Designing a minibinder for a Sulfuricurvum methyltransferase

The target, a class I SAM-dependent methyltransferase from Sulfuricurvum sp., presents a largely helical site where hydrophobic side chains lie among charged and polar ones. A binder has to cover the oily surfaces without stranding a charge or burying an unpaired polar group.

Target sequence: MNNEEQTIKENIKSTFDNVAKSYDRNQQFILSAKKMVDLIHSENDNLNILDLSTGTGHIAIELAKKFPKANIYGVDISEEMLNIARLKTKEHGINNITYLVQDVENLNFEDTKFDFITCGYGLFFYPNMEKVVSDISERLSDEGKFIFSTFTDQAFQPYSKIFLELLEQNYNIAPPKRIEKRQLTTQDEIETLCAHIEYDSLEIHDIEIVFPMEINEWWQLLNSTGYKGLLNQLESNYSQFEKEYIEHLQSISQDNCIDFNANSLISIVSKVDSSR

Starting binder, 94 residues: SEEIKKETMALIDRVDELVDELIEKSGGDEGLTDMDLLEIVMLVDKVVMVGKDEKYLDEVLDRMFKKLSLKSMNRFAEVPQRVYGIFAGEALNH

Predicted complex (target, then binder):
Amino acid sequence: MNNEEQTIKENIKSTFDNVAKSYDRNQQFILSAKKMVDLIHSENDNLNILDLSTGTGHIAIELAKKFPKANIYGVDISEEMLNIARLKTKEHGINNITYLVQDVENLNFEDTKFDFITCGYGLFFYPNMEKVVSDISERLSDEGKFIFSTFTDQAFQPYSKIFLELLEQNYNIAPPKRIEKRQLTTQDEIETLCAHIEYDSLEIHDIEIVFPMEINEWWQLLNSTGYKGLLNQLESNYSQFEKEYIEHLQSISQDNCIDFNANSLISIVSKVDSSR
Amino acid sequence: SEEIKKETMALIDRVDELVDELIEKSGGDEGLTDMDLLEIVMLVDKVVMVGKDEKYLDEVLDRMFKKLSLKSMNRFAEVPQRVYGIFAGEALNH
Repeated sequence: MNNEEQTIKENIKSTFDNVAKSYDRNQQFILSAKKMVDLIHSENDNLNILDLSTGTGHIAIELAKKFPKANIYGVDISEEMLNIARLKTKEHGINNITYLVQDVENLNFEDTKFDFITCGYGLFFYPNMEKVVSDISERLSDEGKFIFSTFTDQAFQPYSKIFLELLEQNYNIAPPKRIEKRQLTTQDEIETLCAHIEYDSLEIHDIEIVFPMEINEWWQLLNSTGYKGLLNQLESNYSQFEKEYIEHLQSISQDNCIDFNANSLISIVSKVDSSR
Repeated sequence: SEEIKKETMALIDRVDELVDELIEKSGGDEGLTDMDLLEIVMLVDKVVMVGKDEKYLDEVLDRMFKKLSLKSMNRFAEVPQRVYGIFAGEALNH
């Protein structure tokens, strides 16, 4: 192997090394998808199913496993995520999912009605979520259901609270307040949103998603999310903040691990009387 | 363990076969698409995850250098960062 080949090889190895520790391959979303699909029941063979903001396809794949004769669509704005979803779907030998690049706020399915519409942790990101919920209601078949997941206000705690308090108190950095009000972390918020549509029943299931996580893995997750914008505001103070935060987590942890939780609510909106 | 070694070598052989199939389909290495490279990265990721030893990544990369041009290997080099960034981005939706 010549020097140029060795340089390229070392770059590839460095990339795999840098990110090999990052994830677990999103185990919290895999577990959440399985728990959501376990709540979805039908004896019909020819279901139409739509998964909104499908990402890399966690929910769509579980739906396809449970309903192999269903016609499943997964939509997302990110073609890069959908390309991964397509490869994962092929790897599982699944052939009943169609992945489409679409904006959930401007869906294009003409007159198609869906027996199930799912949304994993996506609803609270849509700027006009009331319009999205209304559009979903119009696209449900008779007796159709909209199923969605959100985090509880206890998810990621106390680690996210410590993170935000340290940023504000010691570095005068705070998140935008309006984002916090629309997180759908409580039954009351979910009920208020769903009041914009007519429904026969609303079920809200509290789902525990917990496992030990290394502090460094949690730190890498923070750097990969919306919190990265806050971290970028630290500029030259980034290394000092990292040290302070990690030392704080070490002081309240065992074996350099936190008790990670992604505790969630799974909501089911039905258009048919629960006596069905 | 010997079971891990056997499984990992089978995955490396699968990468080898996948590269041959994609080159043949594309009419040569210059015809490889970004989707083709992504598929290779995802299979190499399995080699890394199952093998847990740098020697397996070395082996599969050495085989790829025998079949792919430096241009294609440079394109391949850029893909893993994007894939792992996508996986990490799914982790939190706040």

Every structure here is a computed model, and every outcome is a prediction rather than a measurement. Each variant is compared with its parent, the best design up to that point.

1. For E54V with A91S, the predicted verdict is inconsequential. Binder Val54 gives up a salt bridge to target Lys13, but also removes a negative charge near target Asp17, so the effects may cancel. Binder Ser91 loses alanine's contact with target Leu221 and only grazes target Phe29.

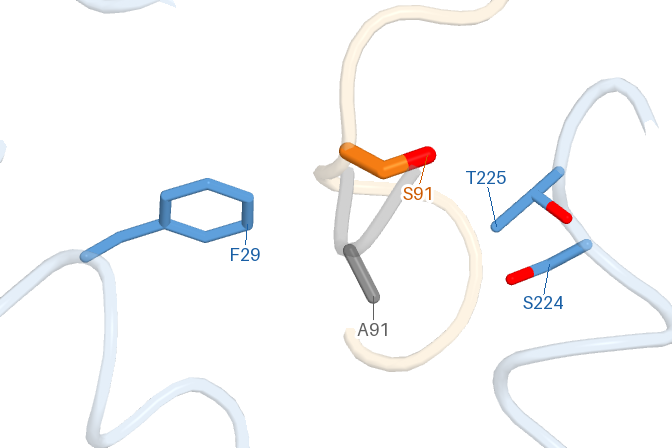
A91S near target Phe29, Ser224 and Thr225, with the old binder overlaid on the new pose, the old side chain gray, the new one orange and target residues blue. In every panel, a dashed line is a polar contact in that particular model; only those that persist from model to model count as bonds in the text.

2. The F65R/A91V variant is expected to lose affinity. Binder Phe65, in helix 3, lies against target Met1, Glu5, Ile8 and Lys9, whereas arginine offers only a salt bridge to Glu5. Binder Val91 still touches target Leu221, making the lost aromatic packing the likelier cause.

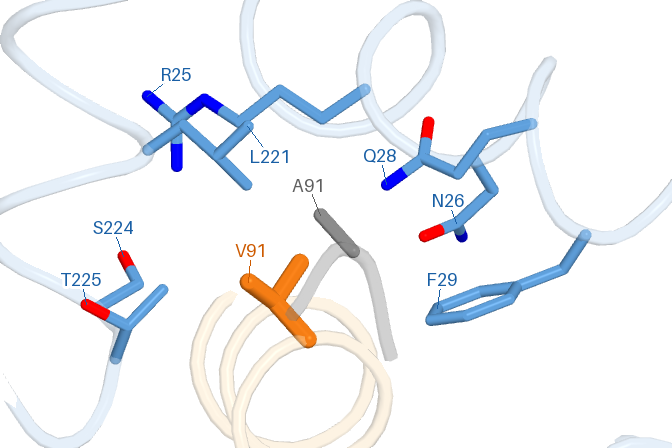
A91V with target Phe29, Leu221, Ser224 and Thr225.

3. Note that A91F with L92A leaves predicted affinity as is. Shortening binder Leu92 gives up its packing against target Phe156, Trp218, Leu221 and Thr225, but the new binder Phe91 reaches all except Trp218. Hydrophobic bulk can apparently come from either position.

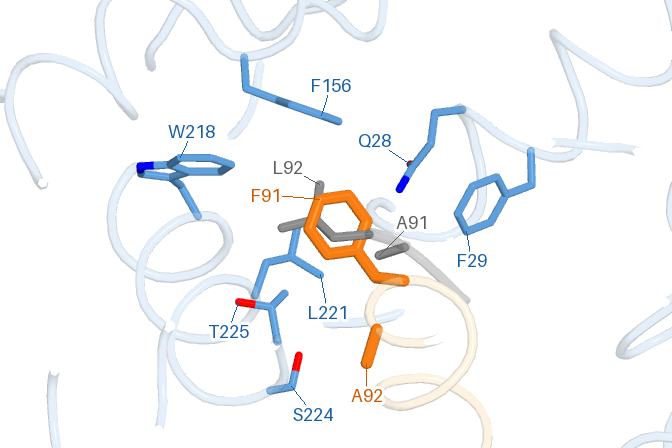
A91F and L92A with target Phe156, Trp218, Leu221 and Thr225.

4. On this prediction, L38Y with M42N would make binding far weaker. In the parent, both helix 2 residues rest on target Ile84 and Leu87. The variant cannot be placed reliably, but a bulky ring and a polar amide plausibly suit this aliphatic patch poorly.

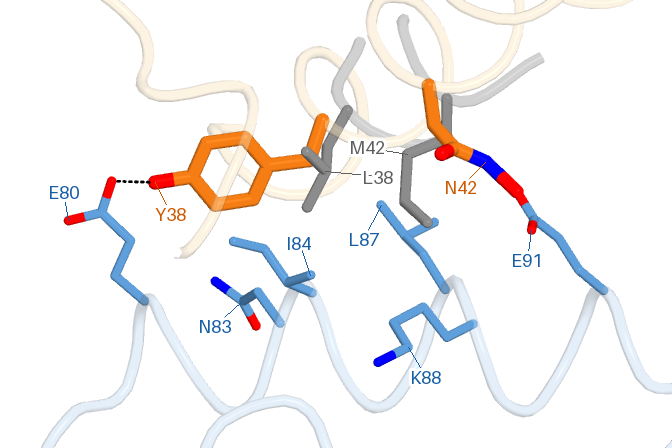
L38Y and M42N with target Asn83, Ile84 and Leu87.

5. L57E with N93K is predicted to be inconsequential. Binder Glu57 loses leucine's contact with target Phe16 and brings a like charge near target Asp17. Binder Lys93 may compensate, keeping target Phe125 while adding packing on target Tyr121 and a hydrogen bond to the target Gly120 backbone.

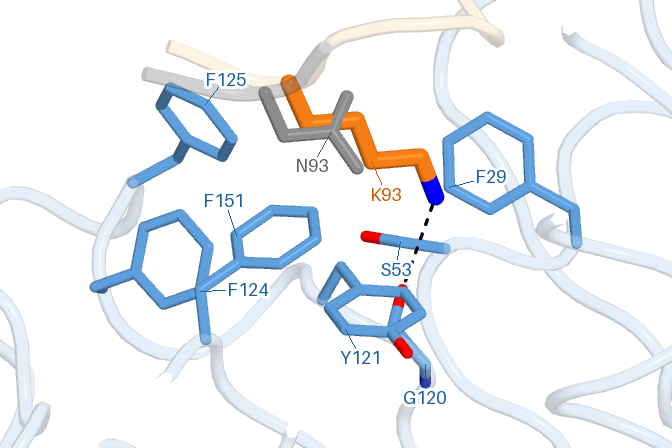
N93K with target Gly120, Tyr121 and Phe125.

6. The M35L/M42N variant should lose affinity, according to the model. The parent's two methionines both cover target Leu87, and the new pose is too uncertain to interpret. Two weakened variants now share M42N, which casts suspicion on it without isolating it.

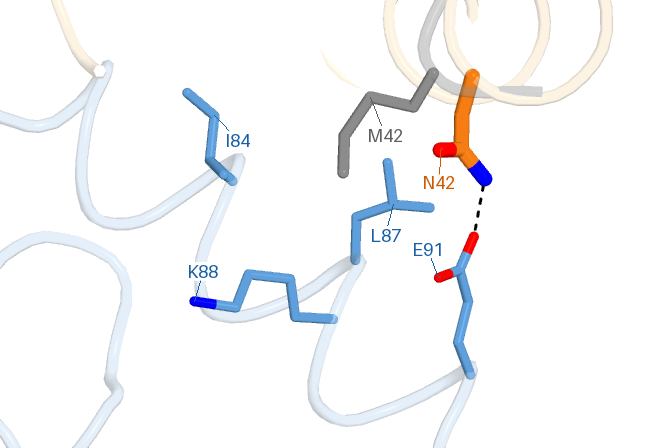
M42N with target Ile84 and Leu87.

7. F65L with Y84F leaves modelled affinity about where it is. Binder Leu65 retains target Met1 and Glu5 but lets go of Ile8 and Lys9, suggesting that a smaller hydrophobe can serve here. Binder Phe84 covers target Phe16 and Val19 as tyrosine does, so the hydroxyl seems dispensable.

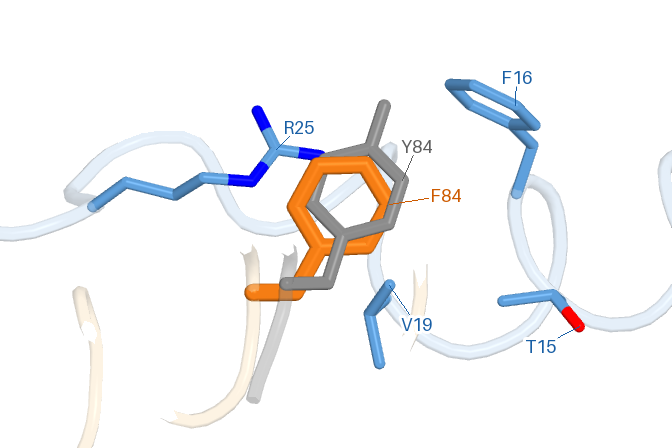
Y84F with target Phe16 and Val19.

8. By this prediction, Q81N with F87Q would make binding no different. Either amide at binder position 81 only brushes target Thr15. Binder Gln87 loses packing on target Ile84 and a backbone hydrogen bond with target Asn26. New contacts, from binder Glu90 to target Met81 and binder Ala91 to target Phe29, may offset this.

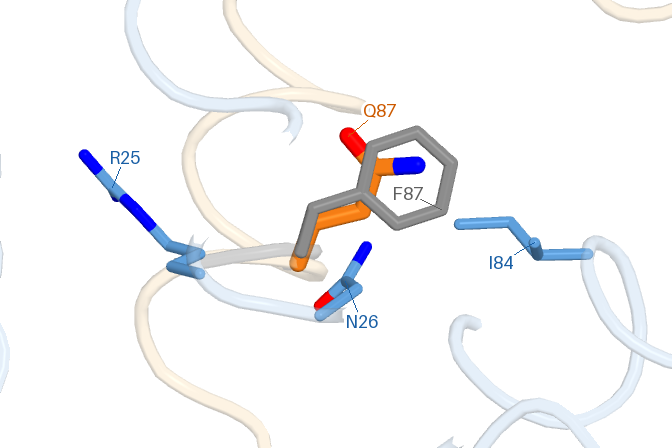
F87Q with target Arg25, Asn26 and Ile84.

9. For E39I with H94E, the computed verdict is strongly detrimental. Binder Glu39 forms a salt bridge with target Lys90 that isoleucine cannot make, and binder His94 touches target Phe156, a poor neighbor for a carboxylate. With no dependable pose, either mutation could be responsible.

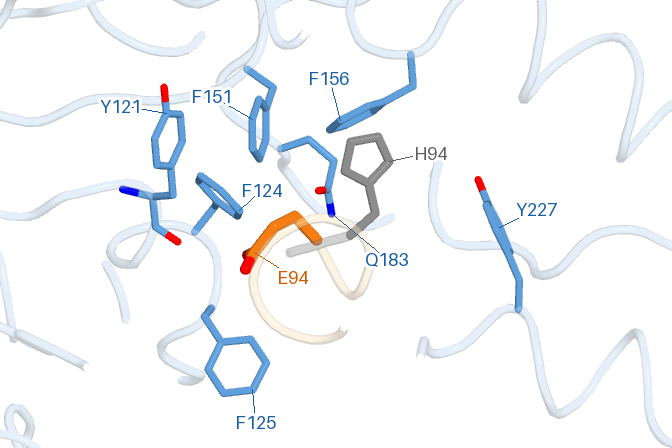
H94E with target Tyr121, Phe125 and Phe156.

10. The L57M/F76V variant is predicted to lose affinity. Binder Met57 keeps target Lys13 and Phe16 and adds Ile12, while binder Val76 still touches Ile12. Binder Leu38 slips off target Asn83, but the contacts offer no clear explanation.

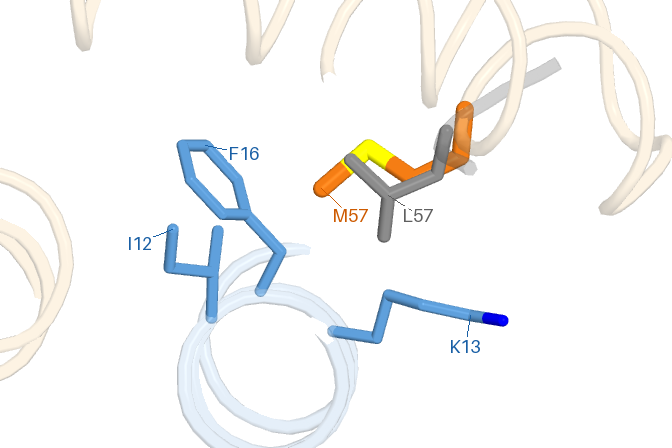
L57M with target Ile12, Lys13 and Phe16.

11. Note that K46Y with F65K weakens predicted affinity. The pair removes the charge that links binder Lys46 to target Glu91, along with the ring covering the target's first helix. The new pose is uncertain, but both variants with a positive charge at binder position 65 have fared worse.

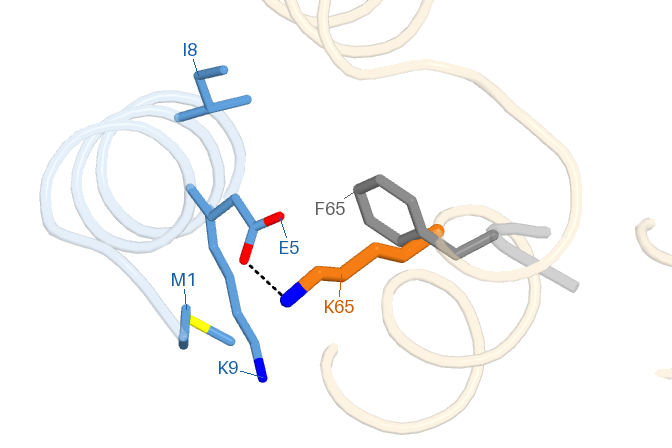
F65K with target Met1, Glu5, Ile8 and Lys9.

12. As modelled, L61F with P80E would make binding weaker. Binder Phe61 extends from target Lys9 and Ile12 to Lys13 and Phe16, and binder Glu80 adds contact with Ile12 and a hydrogen bond to the Phe16 backbone. The extra contacts do not account for the decline, though crowding or a partly buried carboxylate might.

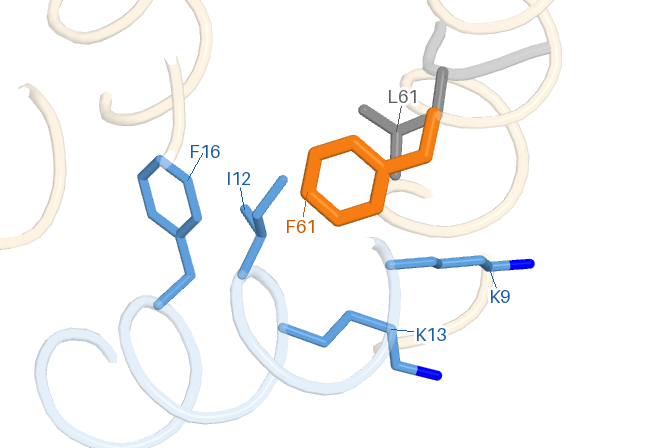
L61F with target Lys9, Ile12, Lys13 and Phe16.

13. For Y84H with G85E, the predicted verdict is beneficial. Binder His84, in helix 4, keeps target Val19 and trades contact with Phe16 for hydrogen bonds to target Ser22 and the Asn18 backbone. Binder Glu85, like the glycine, has no lasting target contact, though it may steady the helix. The polar ring is an appealing explanation, but the mutations are not separated, and both enter the new parent.

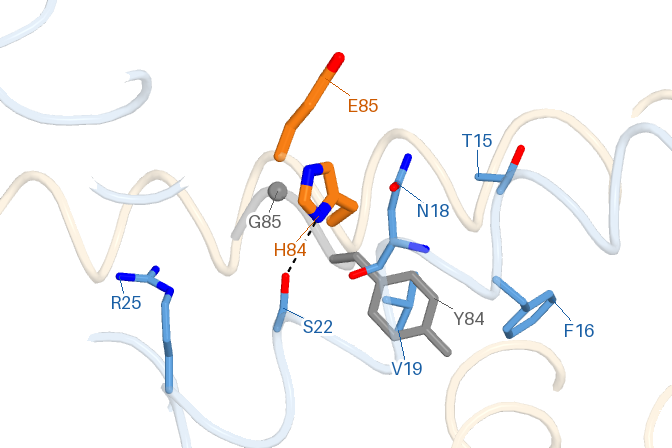
Y84H and G85E with target Asn18, Val19 and Ser22.

14. The D45L/A77V variant is expected to gain a great deal of affinity. Binder Asp45, in helix 2, presses a carboxylate against target Val19, whereas leucine offers a hydrophobic match and also reaches target Tyr23. Binder position 77 shifts from target Ile12 to Asn11. Binder Met49, Val83 and Phe87 gain contacts with target Ala20, Ile84 and Tyr23, respectively, while some packing on target Phe16 and Ile8 is lost. Replacing the ill-matched charge probably helps, although the gain belongs to the pair, and both are carried forward.

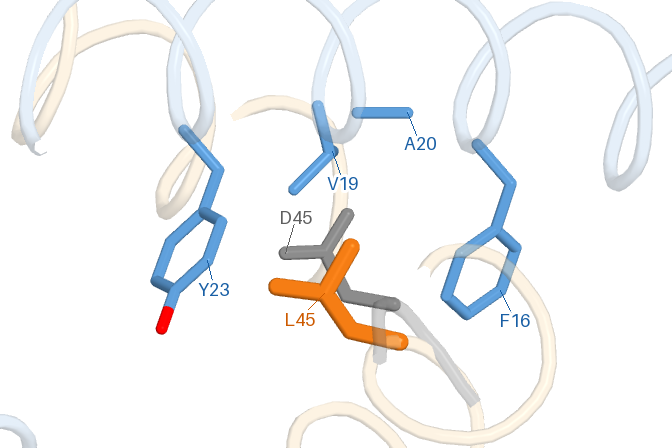
D45L with target Val19, Ala20 and Tyr23.

15. N74E with G89S leaves computed affinity essentially as is. Binder Glu74 packs against target Ile8, which asparagine only skims, but sits near the like charge of target Glu4, a possible trade-off. Binder position 89 stays marginal, brushing target Met81 instead of Ser224.

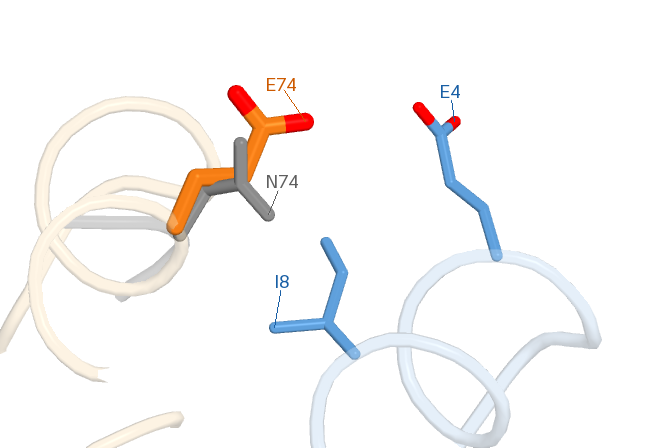
N74E with target Glu4 and Ile8.

16. On this prediction, D53A with L70N would make binding no different. Binder position 53, in a loop, has no persistent target contact with either side chain. Binder Asn70 keeps target Glu4 and Ile8, and its new hydrogen bond to Glu4 may balance lost packing on Glu5.

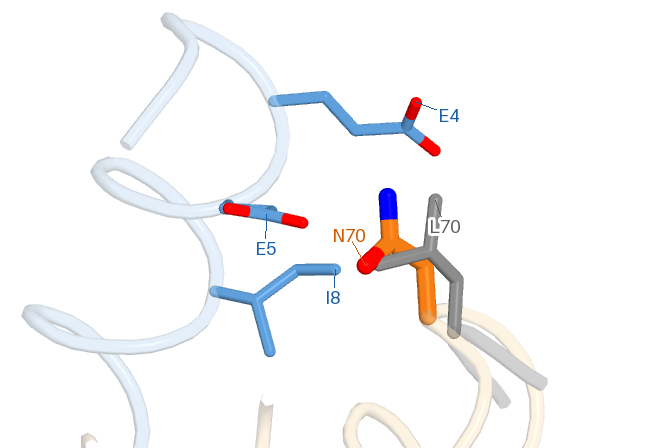
L70N with target Glu4, Glu5 and Ile8.

The best design overall is variant 14, carrying D45L, A77V, Y84H and G85E. It is predicted to bind far better than the starting binder, and its interface is modelled with confidence.

Final binder: SEEIKKETMALIDRVDELVDELIEKSGGDEGLTDMDLLEIVMLVLKVVMVGKDEKYLDEVLDRMFKKLSLKSMNRFVEVPQRVHEIFAGEALNH

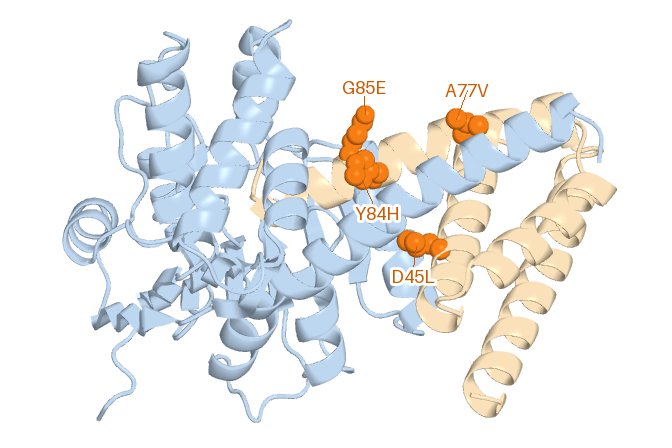
The final complex, with the target pale blue, the binder pale orange and side chains that differ from the start as orange spheres.

The predictions favor hydrophobic cover along the target's N-terminal helices. Binder Leu45 and Met49 cover target Val19, Ala20 and Tyr23, binder Leu57 and Leu61 cover target Phe16 and Ile12, and position 65 takes phenylalanine or leucine near target Met1. Binder Met35, Leu38 and Met42 supply a second nonpolar patch around target Leu87, and a large hydrophobe at binder position 91 or 92 meets target Phe156 and Leu221.

The favored polar groups have partners. Binder His84 hydrogen-bonds to target Asn18 and Ser22, and binder Glu90 to target Asn26, Thr56 and His58. Binder Glu39 and Lys46 pair with target Lys90 and Glu91, and the acids of helix 3 with target Lys9 and Lys13.

Because the mutations come in pairs, the cautions are inferences. The predictions argue against a carboxylate at binder position 45, a positive charge at 65, asparagine at 42, and changing Glu39 and His94 together to isoleucine and glutamate. They favor matching each side chain to the surface it faces over simply adding contacts.